# An antibody Fv against a bacterial damage-inducible protein

Our target was a bacterial damage-inducible protein: MRSIRYSTKFKKNLELMIRRGKDVETIKVVIAALAEGRMLDRKYKDHALTGNFVGFRDCHIEPDWILIYRIEDEILYLEKTGTHSDLFR

Our starting antibody Fv was: VH: QVQLQQSGPRLVRPSQTLSLTCAISGDSITKANRHWSWIRQSPSRGLEWLGRTVVGRRQYNYYAVSVKSRITVNPDTSRNQFTLQLNSVTPEDTALYYCARELYISIIDTVFDYWGQGTLVTVSS VL: QSALTQPASVSGSPGQSITISCTGTSSNIGSYDGVSWYQQHPDKAPKVLLYDVSKRASGVSSRFSGSKSGNTASLTISGLQAEDQADYHCSSLTDVVYTVFGGGTKLTVL

The predicted pose of the binder on its target:
């Protein structure tokens, strides 16, 4: 089991998505799978990021709902979440 | 005022199914940021969380690893209640069983702010 | 096996302060601020005292306070009173979706 840490930014990002009507349980399923070391279903499009974001991973909770995370020394870091526009504009 | 009222049999034979019901008043099982849990207590193990059901756009269930092969927690939205079924019980399942409302605070923080009265279930021949 | 370790018992005299510890690991208490404390009198259901490490539930006396350092959370009761005699339980989420409890601490007021 990986320990989970999250940033203040991630917490604020998630609160915004919940206010927008997103179902928090969908992201919890993904986070639990990552913490347990399980491979994500292909529908989540989990992949490594490149360029300025080397070391981070991107997965899609939904088509326009992204989780940015990294794994380091058995710690799962939850960095950001939101739409493509929120995260990459 | 939120109240959780438990019901169900107090004596169950080994290998049978333990079934309990928790009726909710003063709140709705479908309300956002409400999770509905079962917890048991025994002198040897203390408090032990068994599982929860969450009614959102669909039903989500989470179960403790120790019981996940034998447990089912089901909401009944029409009756505003939720149930526990624990299959294939042994004397080690003898405990005081509680239902509780689990209030969502954040993705990694919840709190059990209302508890049922408790049901002592004995598993014995 | 309890994932969170509490002392089996503590005692104190009226008016004193006592502290109950709750020690976990980096997978629960060490990584998060989501620690809750519950008071349980004999033959009663648990009642929430604190959540989010240090936030008091509605109606809970300011005599109850909480803190966390590393993998250890602490409940402090100041101005100890006879009615504080009870069992005290800590809890934390672990791995996002699971809940773990401490073994419980029996507080005796002498």
């Amino acid at each position: 089991m990986r320990s989970i840490r999250y940033s203040t930014k991630f917490k604020k990002n998630l609160e915004l998505m919940i206010r927008r009507g997103k179902d928090v349980e969908t992201i919890k399923v993904v986070i639990a799978a990552l913490a347990e070391g399980r491979m994500l279903d292909r529908k989540y499009k989990d992949h490594a990021l490149t360029g300025n974001f080397v070391g981070f991973r991107d997965c899609h909770i939904e088509p326009d709902w992204i989780l940015i995370y990294r794994i380091e020394d058995e710690i799962l870091y939850l960095e950001k979440t939101g739409t493509h526009s929120d995260l990459f504009r | 005022q939120v109240q959780l009222q438990q019901s169900g049999p107090r004596l169950v034979r080994p290998s049978q199914t333990l079934s309990l019901t928790c009726a909710i008043s003063g709140d709705s099982i479908t309300k956002a940021n409400r999770h509905w849990s079962w917890i048991r207590q025994s002198p040897s193990r203390g408090l032990e969380w068994l599982g929860r059901t969450v009614v959102g756009r669909r039903q989500y269930n989470y179960y403790a690893v120790s019981v996940k092969s034998r447990i089912t927690v089901n909401p009944d939205t029409s009756r505003n209640q939720f149930t526990l079924q624990l299959n294939s019980v042994t004397p080690e399942d003898t405990a005081l069983y509680y239902c509780a409302r689990e209030l969502y605070i954040s993705i990694i923080d919840t709190v059990f702010d209302y508890w049922g009265q408790g049901t002592l279930v004995t598993v014995s021949s | 096996q309890s994932a969170l370790t509490q002392p089996a018992s503590v005692s104190g005299s009226p008016g004193q302060s006592i502290t109950i510890s709750c020690t976990g690991t980096s997978s629960n208490i060490g990584s998060y601020d989501g620690v809750s404390w519950y008071q349980q009198h004999p033959d009663k259901a648990p009642k929430v005292l604190l959540y989010d490490v240090s936030k008091r539930a509605s109606g809970v006396s300011s005599r109850f306070s909480g803190s966390k350092s590393g993998n250890t959370a602490s409940l402090t009761i100041s101005g100890l009173q006879a009615e504080d005699q009870a069992d005290y339980h800590c809890s934390s989420l672990t791995d996002v979706v699971y809940t773990v409890f401490g073994g419980g601490t029996k507080l005796t007021v002498l």

The site combined a target strand carrying Ile4 and Tyr6 with helices presenting Lys11, Leu14, Ile18 and Lys28. Alongside these, target Asp23 and Glu25 formed an acidic patch. Numbering is sequential along each chain, and antibody residues are marked heavy-chain or light-chain.

All structures and changes in binding were computed, not measured. Each variant was compared with the best design up to that point, which we'll call the reference.

## Around the target's N-terminal strand

In the presence of heavy-chain Ile108Asp, predicted binding improved. This CDR-H3 position still rested against target Tyr6 and now formed a salt bridge with Lys11, although heavy-chain His35 lost its hydrogen bond to target Glu25. A polar residue probably suited the lysine's surroundings better than isoleucine did. This variant became the reference.

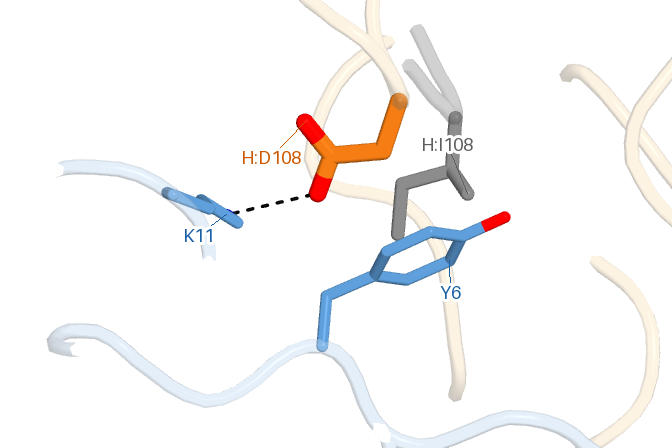
Heavy-chain Ile108Asp, with the old side chain in gray, the new in orange, and target Tyr6 and Lys11 in blue. The close-ups each come from a single predicted structure, whose polar contacts are dashed; the text counts only contacts that most of the models share.

Let's talk about light-chain Ser31Gln/Val97Asp. The pair hurt predicted binding. The glutamine kept serine's hydrogen bond to the target's Ile4 backbone and added one to Arg5. The aspartate, however, gave up most of valine's contact with target Lys28, and light-chain Val96 came away from target Ile31. Lost hydrophobic packing may have outweighed the new bond, but the edits were not separated.

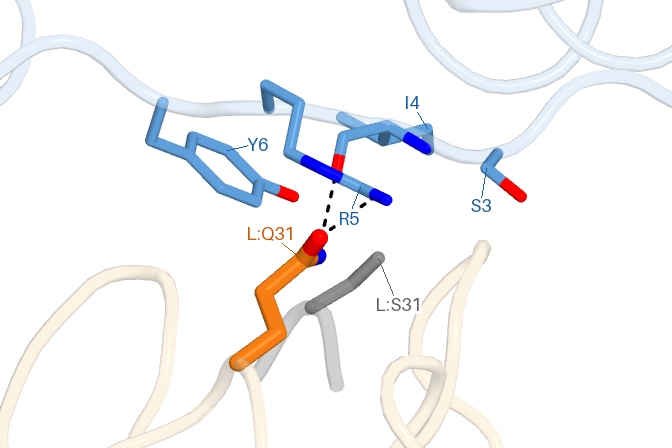
Light-chain Ser31Gln beside target Ile4 and Arg5.

With light-chain Ser31Tyr, affinity was expected to fall. The tyrosine lay against target Arg5 and Tyr6, exchanging serine's hydrogen bond to the Ile4 backbone for one to the Tyr6 backbone. Hydrogen bonds came and went elsewhere, and heavy-chain Ile107 lost its packing against target Lys28. The new contacts apparently did not repay the losses.

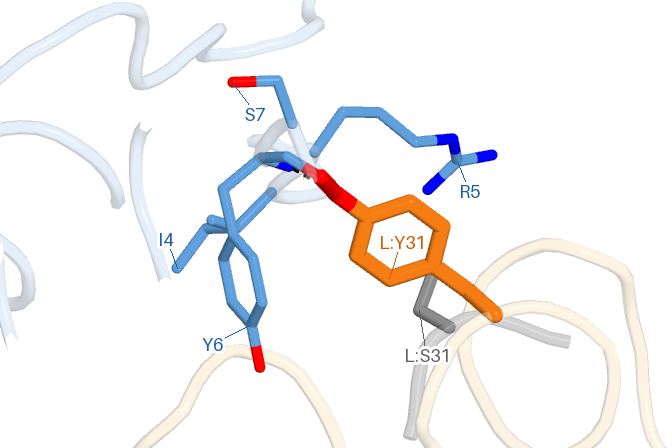
Light-chain Ser31Tyr near target Ile4, Arg5 and Tyr6, with the old binder overlaid on the new pose.

Note that light-chain Ser31Trp was predicted to leave the complex about as stable as before. Tryptophan leaned on target Arg5 and also surrendered the Ile4 backbone bond, but this time light-chain Tyr32 picked it up. That compensation may explain why tryptophan was tolerated where tyrosine was not. The reference kept its serine.

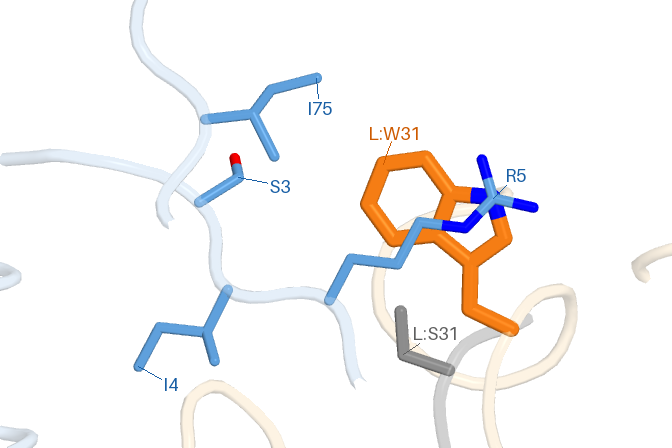
Light-chain Ser31Trp near target Ile4 and Arg5, with the old binder overlaid on the new pose.

## The helical face and the acidic patch

In the presence of heavy-chain Tyr60Trp/Tyr104Arg, modelled binding diminished. The tryptophan preserved contacts with target Asp23 and Glu25 and also reached Thr26 and Val29. The arginine found no stable partner, whereas the tyrosine it replaced had covered target Val24. Losing that cover was a plausible cost, though we cannot assign it to one edit.

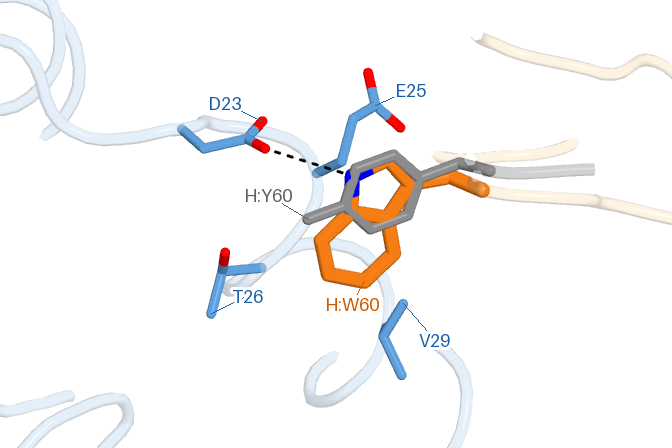
Heavy-chain Tyr60Trp among target Asp23, Glu25, Thr26 and Val29.

Let's turn to heavy-chain Ile107Tyr, which hurt predicted binding. Isoleucine had nestled among target Tyr6, Leu14 and Lys28. Tyrosine kept Leu14 and reached Glu15 and Ile18, but stopped packing against Tyr6 and Lys28, holding the latter through a backbone hydrogen bond. The branched aliphatic side chain seemed the better fit.

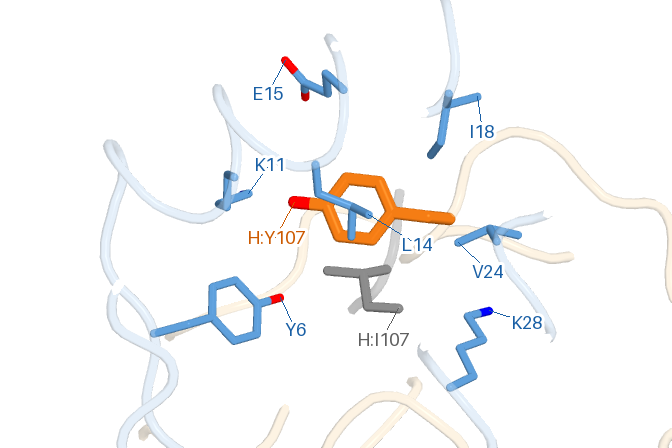
Heavy-chain Ile107Tyr with target Tyr6, Leu14, Glu15, Ile18 and Lys28.

With heavy-chain His35Tyr/Arg57Lys, affinity was expected to rise. Histidine had only grazed target Glu25 and Lys28, while the longer tyrosine hydrogen-bonded to both and packed against Glu25. The lysine retained arginine's salt bridge to target Glu62 and traded a hydrogen bond with Gly21 for one with Asp23. The tyrosine's reach offered a possible explanation, but neither edit was tested alone. Both entered the reference.

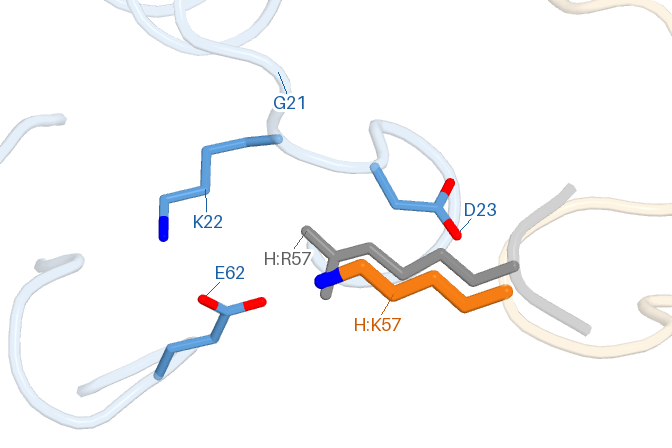
Heavy-chain Arg57Lys with target Gly21, Asp23 and Glu62.

Note that heavy-chain Ile107Tyr, repeated on this new reference, was predicted to weaken the complex again. The ring now touched target Tyr6, Lys11, Leu14 and Ile18, yet packing against Lys28 once more gave way to a backbone hydrogen bond. Heavy-chain Lys57 also let go of target Asp23. The loss shared by both attempts suggested that packing along the target's Lys28 mattered, and isoleucine stayed.

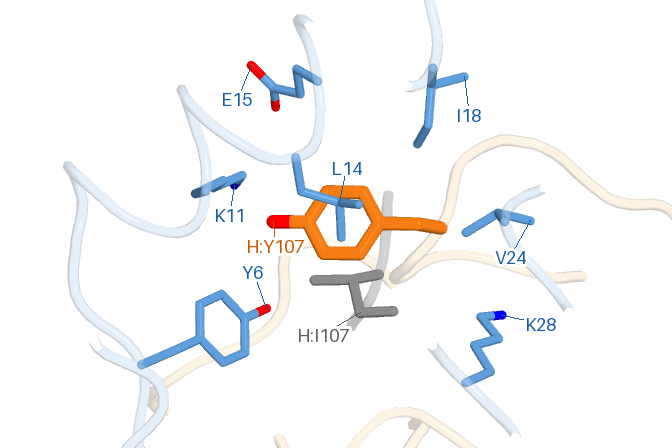
Heavy-chain Ile107Tyr with target Tyr6, Lys11, Leu14, Ile18 and Lys28.

In the presence of heavy-chain Gly56Phe, computed binding was enhanced. Glycine had scarcely reached target Asp23, whereas the phenyl ring lay against it, probably filling unused space. Heavy-chain Lys57 switched from target Asp23 to the Gly21 backbone, heavy-chain Ile107 gained contact with target Lys11, and light-chain Val96 met target Ala32. The edit was carried forward.

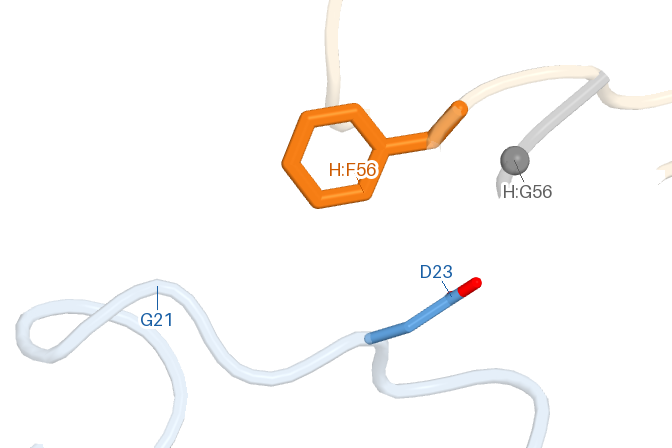
Heavy-chain Gly56Phe beside target Gly21 and Asp23.

## From target Tyr6 across to Ile18

Let's talk about heavy-chain Asp108Asn. It made little difference to predicted binding, even though the salt bridge to target Lys11 and most of the contact with Tyr6 disappeared. So the earlier gain at this position may have owed more to replacing isoleucine with a small polar residue than to charge itself. Aspartate remained in the reference.

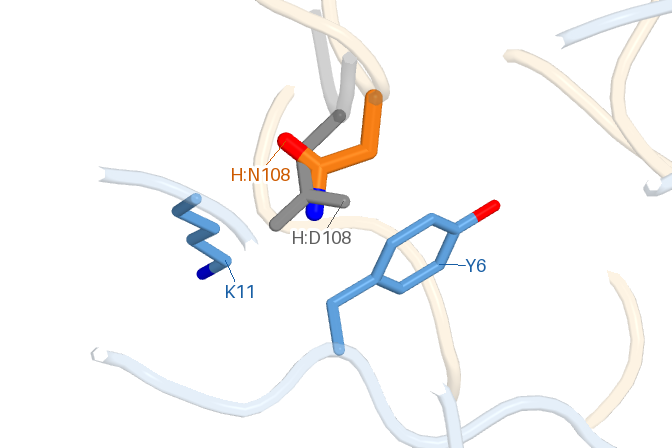
Heavy-chain Asp108Asn beside target Tyr6 and Lys11.

With heavy-chain Asn33Asp, affinity was expected to stay about level. Asparagine had merely brushed target Ile18, and aspartate made no lasting contact, so there was probably little to lose. Light-chain contacts gained with target Ile4 and Lys28 brought no evident benefit, and the edit was not kept.

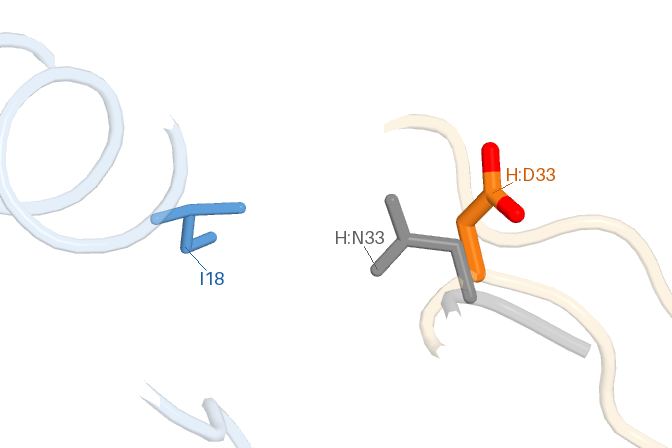
Heavy-chain Asn33Asp with target Ile18.

Note that heavy-chain Tyr104Glu/light-chain Val96Met was predicted to weaken the complex. Glutamate formed a salt bridge with target Lys28, but abandoned tyrosine's packing against Ile18 and Val24 and brought negative charge close to Glu25. Methionine kept valine's contacts with target Lys28 and Ile31 while exchanging Ala32 for Tyr6. The whole pose shifted, and heavy-chain Phe56 and Ile107 lost packing. Both variants that removed this tyrosine had now fared worse, hinting that its ring mattered, although each carried a second edit.

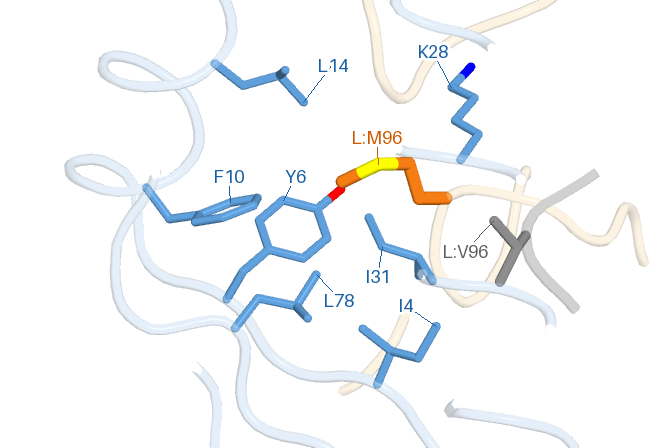
Light-chain Val96Met among target Tyr6, Lys28 and Ile31.

In the presence of light-chain Tyr32Lys, modelled binding appeared essentially unaffected. Lysine settled against target Tyr6, which tyrosine had only skimmed, and light-chain Tyr98 gained a hydrogen bond to target Glu36. Elsewhere, some packing against target Asp23, Lys11 and Ala32 was lost. These changes may have cancelled, and the reference stood.

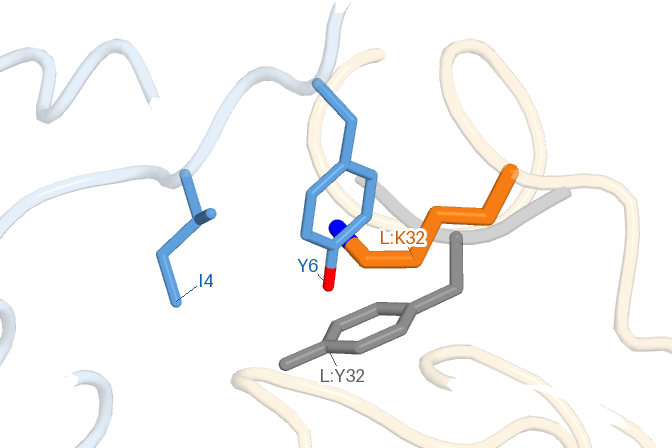
Light-chain Tyr32Lys beside target Ile4 and Tyr6.

Let's consider heavy-chain Asn33Leu/light-chain Tyr32His. The pair helped predicted binding. Leucine packed against target Ile18, a hydrophobic match that neither asparagine nor aspartate had offered. Histidine, like the tyrosine before it, made only glancing contact with target Tyr6. Light-chain Ser26 also gained a hydrogen bond to target Ser3, and light-chain Val97 met target Lys28. The contributions could not be separated, and both edits joined the reference.

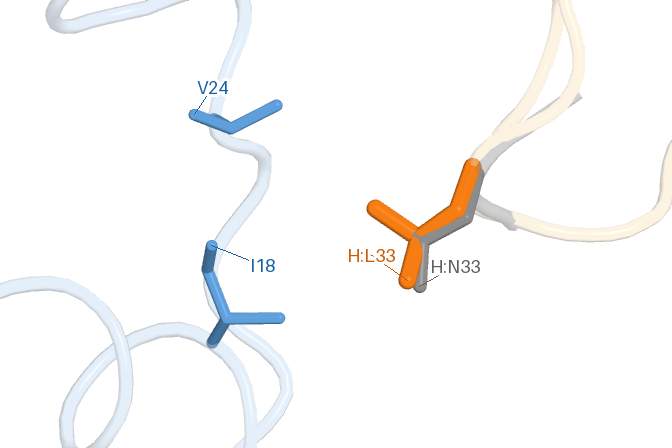
Heavy-chain Asn33Leu beside target Ile18 and Val24.

## The CDR-H2 and CDR-L3 surfaces

With heavy-chain Val54Asp, affinity was expected to drop. Valine had rested against target Glu25. Aspartate did too, but placed a negative charge near both Glu25 and Asp23, and heavy-chain Tyr62 lost its hydrogen bond and packing with that glutamate. Repulsion from the acidic patch was the likely cause, and valine stayed.

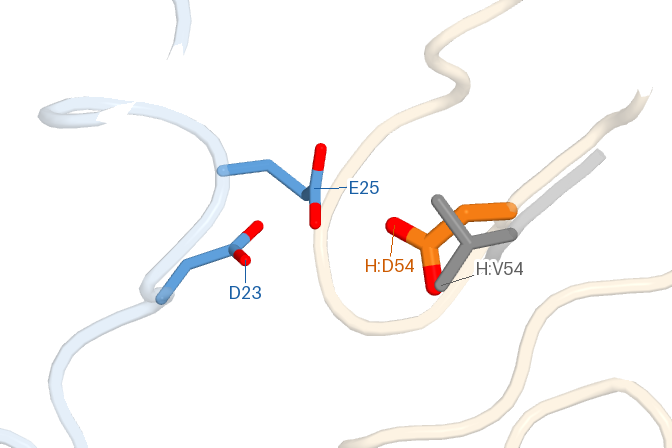
Heavy-chain Val54Asp beside target Asp23 and Glu25.

Note that light-chain Asp95Gly was predicted to strengthen the complex. Glycine gave up aspartate's packing against target Met1 and hardly touched the target itself. In neighbouring CDR-L1, however, light-chain Ser26, Ser31 and His32 gained hydrogen bonds to target Ser3, the Ile4 backbone and Tyr6, respectively. Removing the side chain, or freeing the backbone, may have let the light chain settle onto the strand. The edit was kept.

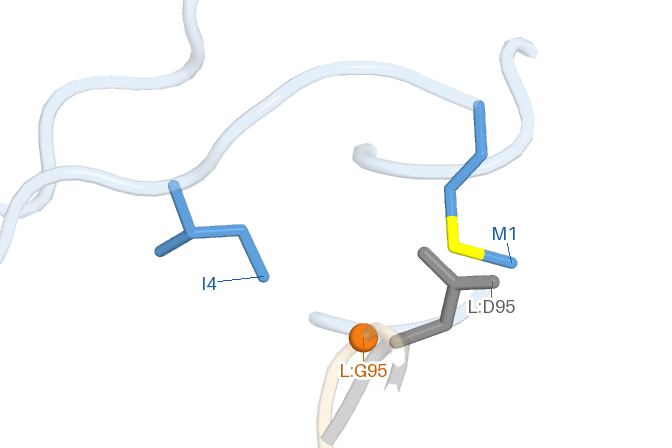
Light-chain Asp95Gly beside target Met1 and Ile4.

## The whole interface

The best design combined heavy-chain Asn33Leu/His35Tyr/Gly56Phe/Arg57Lys/Ile108Asp with light-chain Tyr32His/Asp95Gly. It was predicted to be far better than the start, and its interface was modelled with confidence.

Its sequence was: VH: QVQLQQSGPRLVRPSQTLSLTCAISGDSITKALRYWSWIRQSPSRGLEWLGRTVVFKRQYNYYAVSVKSRITVNPDTSRNQFTLQLNSVTPEDTALYYCARELYISIDDTVFDYWGQGTLVTVSS VL: QSALTQPASVSGSPGQSITISCTGTSSNIGSHDGVSWYQQHPDKAPKVLLYDVSKRASGVSSRFSGSKSGNTASLTISGLQAEDQADYHCSSLTGVVYTVFGGGTKLTVL

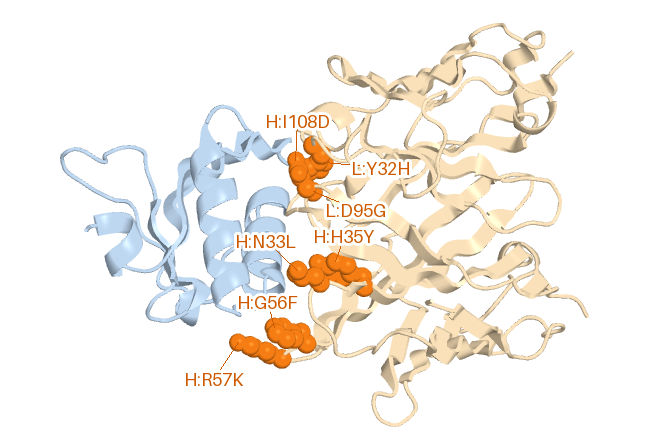
The final complex, with the target in pale blue, the binder in pale orange, and side chains that differ from the start as orange spheres.

So what did this target want? On its helical face, the predictions favored hydrophobic packing: heavy-chain Leu33 and Tyr104 over target Ile18, branched heavy-chain Ile107 against target Leu14 and Lys28, and compact light-chain Val96 and Val97 near target Ala32.

At the acidic patch, they favored uncharged partners, with heavy-chain Tyr35 and Tyr62 hydrogen-bonding to target Glu25 while heavy-chain Val54, Phe56 and Tyr60 supplied packing. Near target Lys11, either aspartate or asparagine served at heavy-chain position 108. Along the strand, they favored hydrogen bonds from light-chain Ser26, Ser31 and His32, with glycine at light-chain position 95.

They argued against negative charge at heavy-chain position 54 and against tyrosine at heavy-chain 107 or light-chain 31. More tentatively, because those edits came in pairs, they disfavored replacing heavy-chain Tyr104 or light-chain Val97 with a charged residue.